Substitutions in a minibinder against a DUF2071 domain protein

The target, a DUF2071 domain-containing protein from Candidatus Poseidoniales (possibly one domain of it): MSRFKIEQWSEICPFFISFFSTIKGEVVQDENQISFSSHPDSVDTSIQLFRDGTFGATMPLHGIESKVAEVHFQTELHCITFTGEKIQYTYRIPPQLIPHGGI

The starting design, a 79-residue minibinder: MMTAKELLEKVKKLIKKYEEKVKKADDENLELAIQMLNGYQRFKEKVIEAIKTGDEKKLKKYMRDYEYDEDNKVTFYFN

The two are predicted to dock like this:
């Protein structure tokens, strides 16, 4: 199962950690949020998700903050799709962060 | 590899694209469209400054950053 409603927070966090486990960067989890940040010597990017469905993504060319109800991890595509009433946003992992040539 | 001039032109096209999205956005999507536009405008300013100062290291970094974004690795729907 790789598609979760935000209310499934206890299922999202382990999947988030697993999803980023091979990706160059750092995952930080607190009681109400989980986030990924790249190391500063590569492409600058981050994604943060809060238990209440608030999320933020930072990419070199843009940043976005919104509220979502659903999270879809697409491990084969190295992306996460966030879906809410206003937005569907796909966070794609920059290839530079994938250790050995992504597919 | 693109030139610095080509990078600037490509970023200007992105800005024009999001200016159109801001014009067409309903009230719910307007804030999100503006967030994207502001990001691209800030990036353009960085490119212009790097060109003006001849900072080749930053220009190479920005060209790479753009190429990642161009591959549609960040998608965003307003409907």
């Amino acid at each position: 199962m790789s598609r979760f409603k935000i209310e499934q927070w206890s299922e999202i966090c382990p999947f988030f950690i697993s999803f980023f486990s091979t990706i160059k960067g750092e995952v930080v989890q607190d009681e109400n949020q989980i986030s990924f940040s790249s190391h500063p010597d590569s492409v600058d990017t981050s994604i943060q998700l809060f238990r209440d469905g608030t999320f933020g993504a930072t990419m070199p060319l843009h940043g976005i903050e919104s509220k979502v109800a659903e999270v879809h991890f697409q491990t084969e595509l190295h992306c996460i799709t966030f879906t809410g009433e206003k937005i569907q946003y796909t966070y794609r992992i920059p290839p530079q962060l994938i250790p050995h040539g992504g597919i | 590899m693109m030139t610095a001039k080509e990078l600037l032109e490509k970023v200007k096209k992105l800005i024009k694209k999001y200016e159109e999205k801001v014009k067409k956005a309903d009230d719910e999507n307007l804030e999100l469209a503006i967030q994207m536009l502001n990001g691209y405008q800030r990036f353009k300013e960085k490119v212009i400054e790097a060109i003006k100062t001849g900072d080749e290291k930053k220009l190479k970094k920005y060209m790479r950053d753009y190429e990642y974004d161009e591959d549609n690795k960040v998608t965003f729907y307003f409907n």

The target's site includes a loop bearing Pro60 and Leu61, neighbouring strands bearing His62, Ile64, Ile87 and Tyr89, and a stretch from Pro94 to Gln96. The binder meets it with helices 2 and 3 and a strand. All structures and effects on binding here are computed, not measured, from a model's assessment of the interface. Each candidate is compared with the working design, the best so far.

Candidate 1. What does Y68N do in binder helix 3? Result: It is expected to help and is carried forward. Tyr68 lies against target Pro94 and Pro95. Asn68 keeps the Pro94 contact and hydrogen-bonds to target Gln96, suggesting that a small amide suits this partly polar spot.

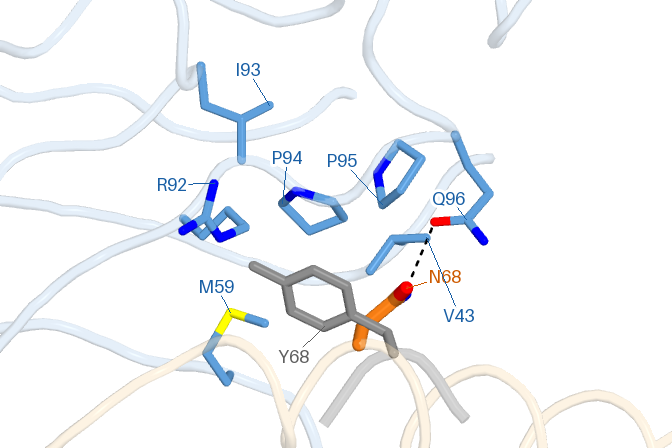
Y68N near target Pro94, Pro95 and Gln96, with the old side chain gray, the new one orange and target residues blue. Dashes in these pictures mark polar contacts in a single prediction; the text counts only contacts that most of the models share.

Candidate 2. What about L32F, R64M and D65T together? Result: They are expected to hurt greatly. In the working design, these helical positions touch target Ile64 and Ile87, Gln96, and Pro60, respectively. The candidate cannot be placed reliably on the target, so no new contacts explain the loss.

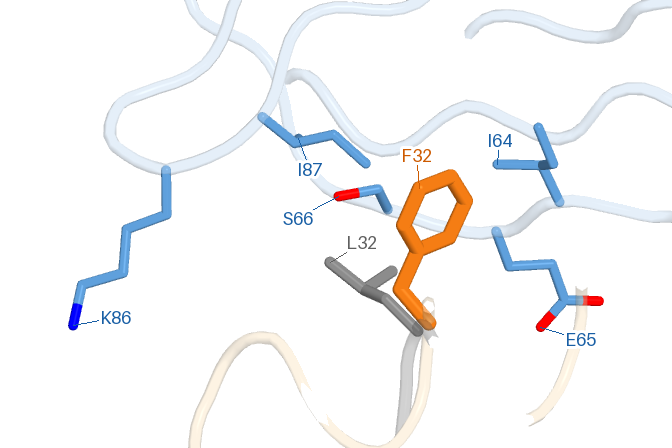
L32F near target Ile64 and Ile87.

Candidate 3. How does V74Y fare in the binder's strand? Result: Expect it to hurt. Val74 rests against target Ile87 and Tyr89. Tyr74 keeps Tyr89 and hydrogen-bonds to target His62, but leaves Ile87, while binder Tyr66 loses target Leu61. The larger ring may disturb the surrounding fit.

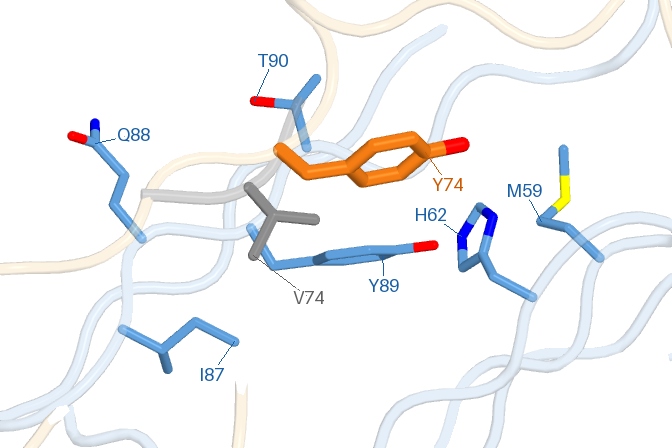
V74Y near target His62, Ile87 and Tyr89.

Candidate 4. What follows from R64L, D65S and F76I? Result: The trio is expected to hurt severely. The original residues, two in helix 3 and one in the strand, meet target Gln96, Pro60 and Ile87. No dependable bound structure emerges for the candidate, leaving the cause unresolved.

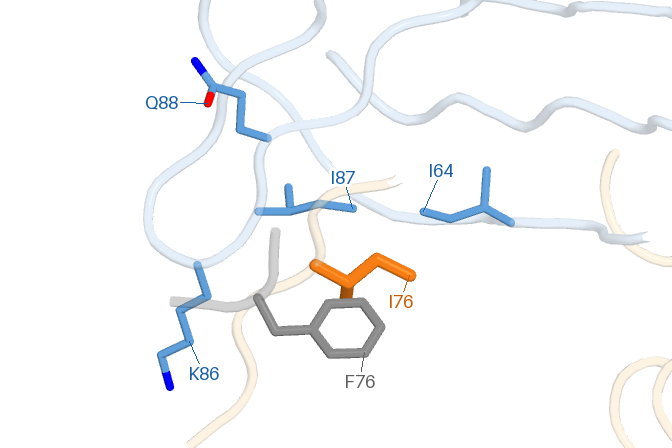
F76I near target Ile64 and Ile87.

Candidate 5. How do L14A, N68D and K73R compare? Result: They are expected to hurt. In helix 1, Ala14 loses a faint contact with target Leu61. Asp68 only grazes target Pro95, giving up Pro94 and the Gln96 hydrogen bond. Arg73 brushes target Arg92 but loses the strand's backbone bond to Thr90. Either lost bond could matter.

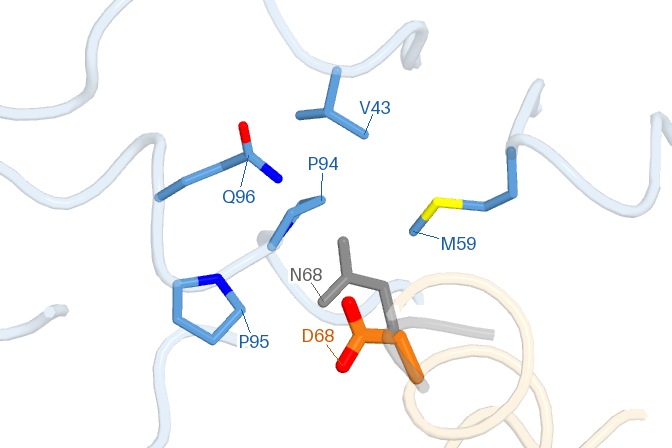
N68D near target Pro94, Pro95 and Gln96.

Candidate 6. What happens with V74L, T75I and Y77D, in and just beyond the strand? Result: This set is expected to help and joins the working design. Leu74 adds target Ile64 to Ile87 and Tyr89, perhaps filling that hydrophobic patch better. Ile75 and Asp77 preserve backbone bonds to target Gln88 and Lys86, although Tyr77's broader contacts disappear and binder Phe76 leaves Ile87. Credit cannot be divided among the substitutions.

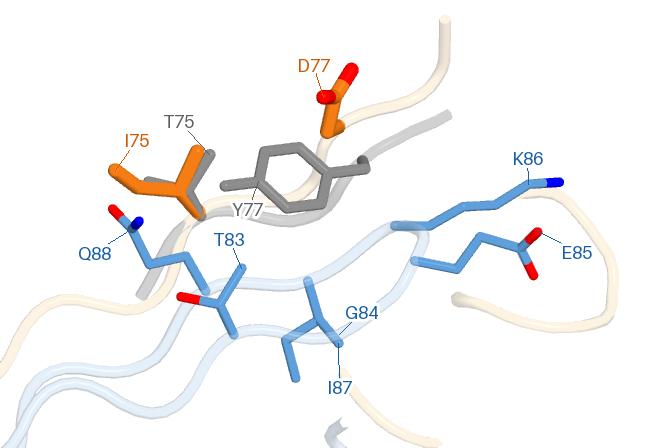
Y77D and T75I near target Lys86, Ile87 and Gln88.

Candidate 7. What is the effect of L14I, K73R and D77E? Result: The combination is expected to hurt. Ile14 no longer brushes target Leu61. Arg73 and Glu77 lose the backbone bonds to target Thr90 and Lys86, and binder Asn72 loses its hold on Met59, His62 and Thr90. These chemically mild changes seem to loosen the strand pairing.

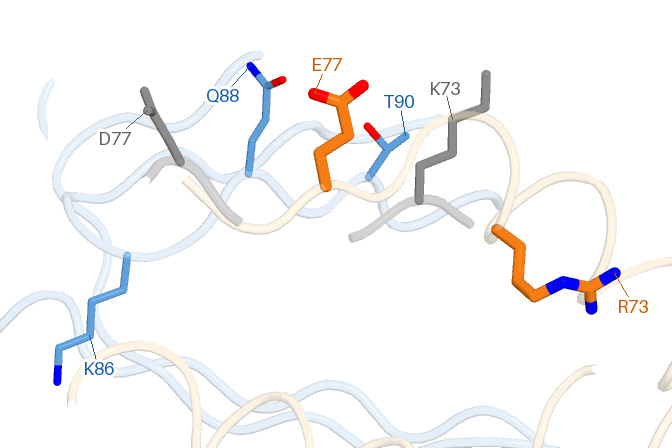
K73R and D77E near target Lys86, Gln88 and Thr90.

Candidate 8. What comes of N29L, N68F and D69N? Result: Together they are expected to hurt considerably. Phe68 spreads over target Met59 and Arg92 through Pro95, but forfeits the Gln96 hydrogen bond. Leu29 in helix 2 only skims target Lys86 and Ile87, and Asn69 keeps Asp69's contacts with Leu61 and His62. Wider contact need not mean a better fit.

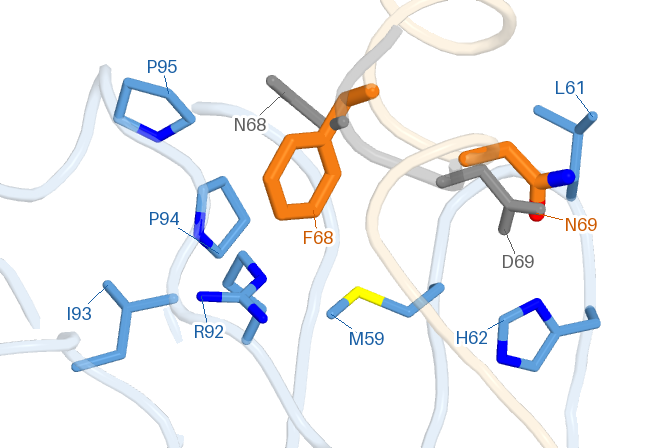
N68F and D69N near target Leu61, His62 and Pro94.

Candidate 9. How do L14Q, N29A and L32E fare? Result: Expect them to hurt badly. Gln14 and Ala29 make little or no target contact, much like their predecessors. Glu32 retains Leu32's contacts with target Ile64 and Ile87 and hydrogen-bonds to Ser66. Placing a charge against hydrophobic side chains may be costly, though it is not tested alone.

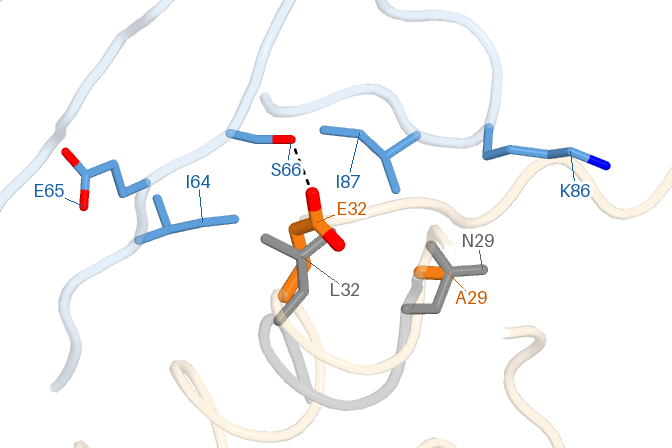
L32E and N29A near target Ile64, Ser66 and Ile87.

Candidate 10. What do N29V, L32V and E70K do? Result: They are expected to help greatly and are carried forward. Val29 turns a glancing contact with target Lys86 into a firm one, while Val32 keeps Ile64 and releases Ile87. Position 70 in helix 3 stays off the target. Binder Glu28 gains a hydrogen bond to the Lys86 backbone, and binder Gln35 settles against target Ile64 and Glu65. Compact valines may seat helix 2 better, though no substitution is isolated.

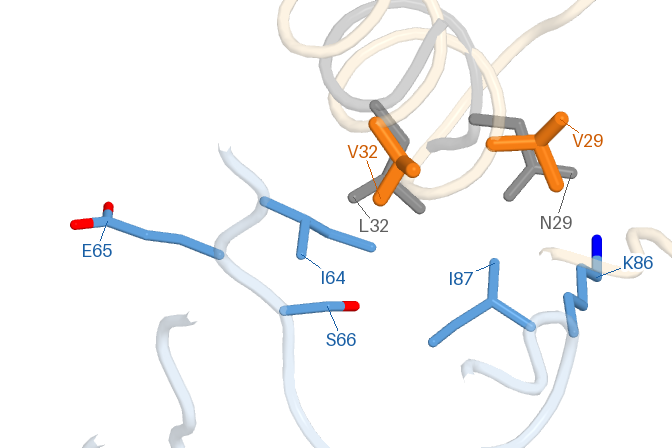
L32V and N29V near target Ile64, Glu65 and Lys86.

Candidate 11. What about F43M, D65S and F78D? Result: They are expected to hurt. Met43 and Ser65 maintain the helices' contacts with target Leu61 and Pro60. In the binder's tail, however, Asp78 abandons Phe78's contacts with target Thr83, Lys86, Ile87 and Gln88. Binder Tyr40 also loses its backbone bond to Leu61. Both losses may contribute.

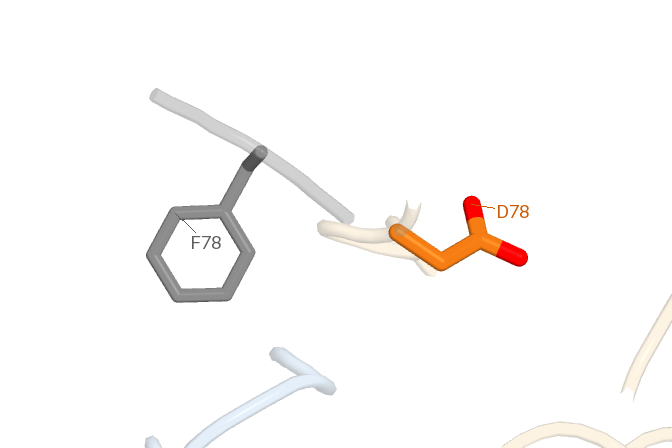
F78D, with the old binder laid onto the new pose and no target residue close enough to draw.

Candidate 12. What follows from M36Q, N68I and F78Y? Result: This group is expected to hurt sharply. Gln36 in helix 2 trades contact with target His62 for a bond to the Gly63 backbone. Ile68 touches target Val43, Pro94 and Gln96, but its side chain cannot hydrogen-bond. Tyr78 keeps Phe78's contacts and bonds to the target's Gly84 backbone. The new bonds apparently fail to offset the losses.

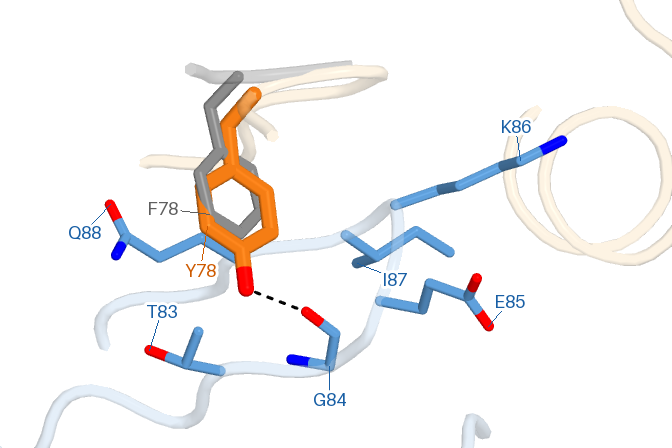
F78Y near target Thr83, Gly84 and Ile87.

Candidate 13. What does D27S do in the loop before helix 2? Result: It is expected to make little difference, and Asp27 stays. Ser27 gives up a salt bridge with target Lys86. Such charge pairs often contribute little when water competes for them, which may apply here.

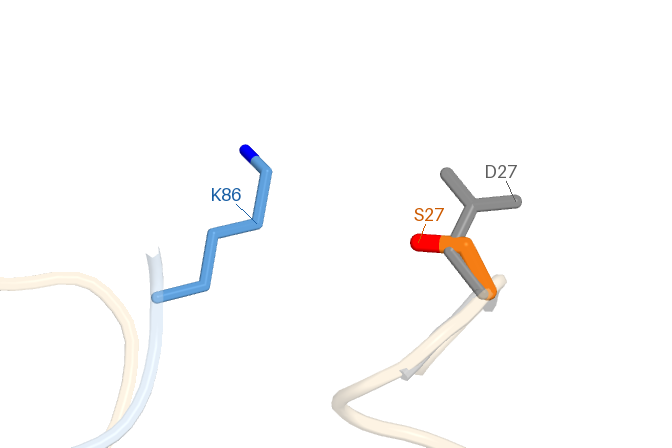
D27S near target Lys86.

Candidate 14. How does L74F fare in the strand? Result: It is expected to hurt. Leu74 touches target Ile64 and Tyr89, whereas Phe74 meets only Ile87, which binder Phe76 now loses. As with tyrosine, an aromatic ring seems the wrong shape here.

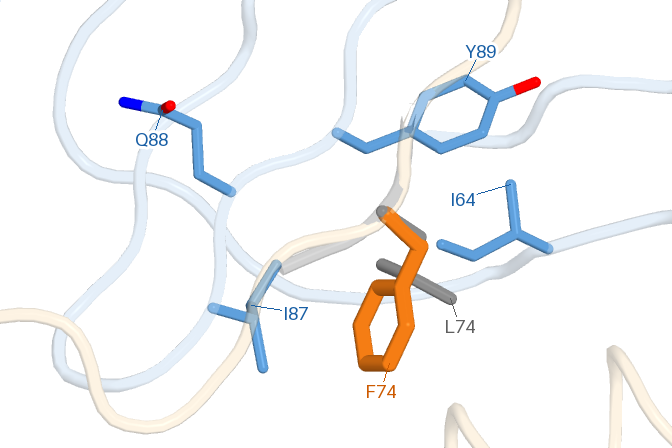
L74F near target Ile64, Ile87 and Tyr89.

Candidate 15. What happens with Y66K in helix 3? Result: This substitution alone is expected to hurt greatly. Lys66 still touches target Leu61, but the binder shifts: helix 1 meets Leu61, and binder Glu28 leaves target Lys86. The tyrosine ring probably supports the arrangement around Leu61 better than a flexible, charged chain can.

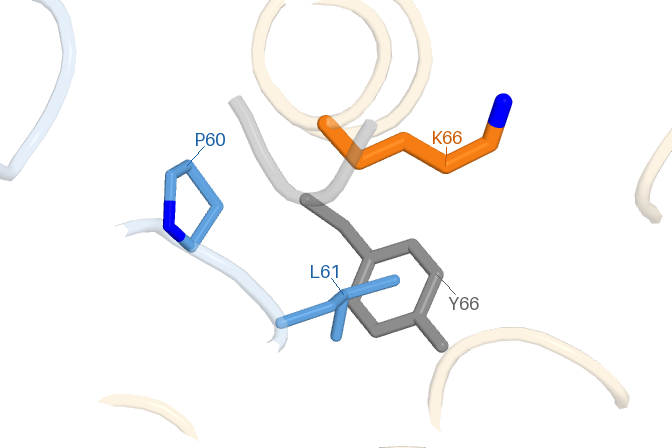
Y66K near target Pro60 and Leu61, with the old binder laid onto the new pose.

Candidate 16. What is the effect of E28K, Y40F and F78M? Result: Expect them to hurt substantially. In helix 2, Lys28 replaces a like-charge encounter with target Glu85 with a salt bridge, but loses the bond to the Lys86 backbone. Phe40 preserves Tyr40's contacts with target Leu61 and His62. Met78 keeps target Ile87 and Gln88 but drops Thr83 and Lys86. Better charge pairing does not rescue the set.

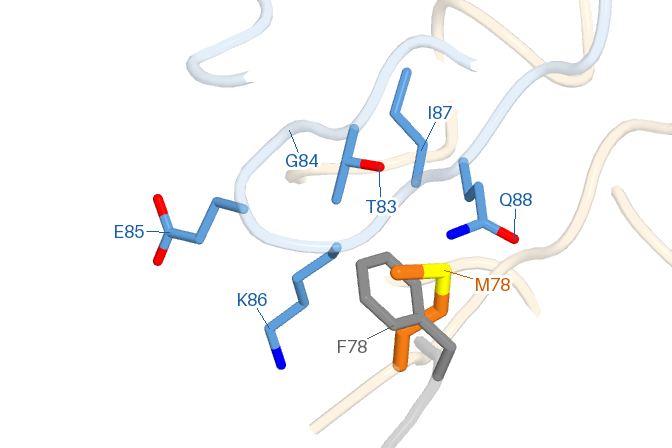
F78M near target Thr83, Lys86, Ile87 and Gln88.

Candidate 17. How do V29Y, D69N and N72T compare? Result: They are expected to hurt heavily. Tyr29 adds target Ile87 to its Lys86 contact, but Asn69 loses the His62 hydrogen bond. Just before the strand, Thr72 keeps only His62, surrendering target Met59, Tyr89 and the Thr90 backbone bond. Weakening this junction may explain part of the loss.

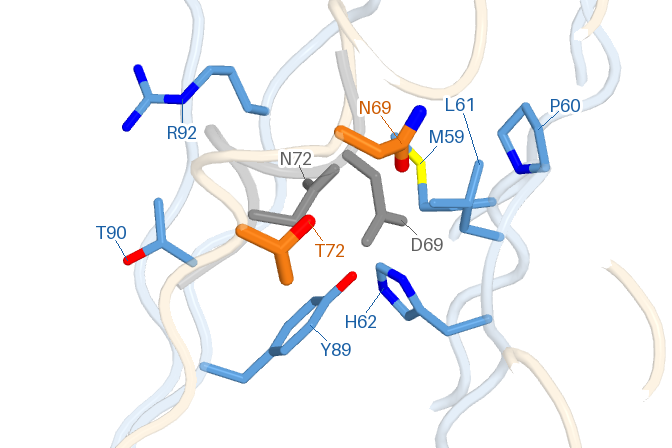
N72T and D69N near target Met59, His62, Tyr89 and Thr90.

The best design overall is candidate 10: MMTAKELLEKVKKLIKKYEEKVKKADDEVLEVAIQMLNGYQRFKEKVIEAIKTGDEKKLKKYMRDYENDKDNKLIFDFN

It carries N29V, L32V, Y68N, E70K, V74L, T75I and Y77D. Its modelled interface is confident, and it is predicted to bind far better than the starting design.

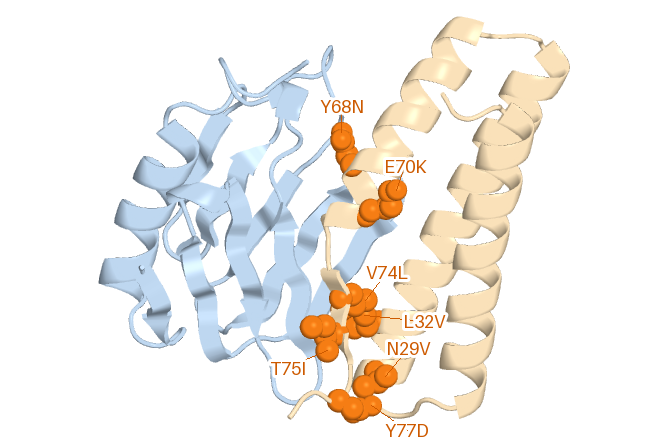
The final complex, with the target pale blue, the binder pale orange and side chains that differ from the start as orange spheres.

The predictions favor a binder whose strand region pairs backbone to backbone with target Lys86, Gln88 and Thr90, while binder Tyr40, Phe43 and Tyr66 gather around target Leu61. Single substitutions give the clearest guidance: keep the ring at binder position 66, use an aliphatic side chain at 74 beside target Ile64 and Tyr89, and prefer asparagine to tyrosine at 68, facing target Gln96. The salt bridge from binder Asp27 appears dispensable.

Grouped substitutions more tentatively favor valines at binder positions 29 and 32, against target Lys86 and Ile64, and phenylalanine at 78 beside target Ile87. They also favor keeping binder Asp69, Asn72 and Lys73 for their bonds to target His62 and Thr90. The predictions argue against lysine at 66, aromatic rings at 74 and, less certainly, acidic side chains at 32 or 78 and changes that loosen the strand pairing.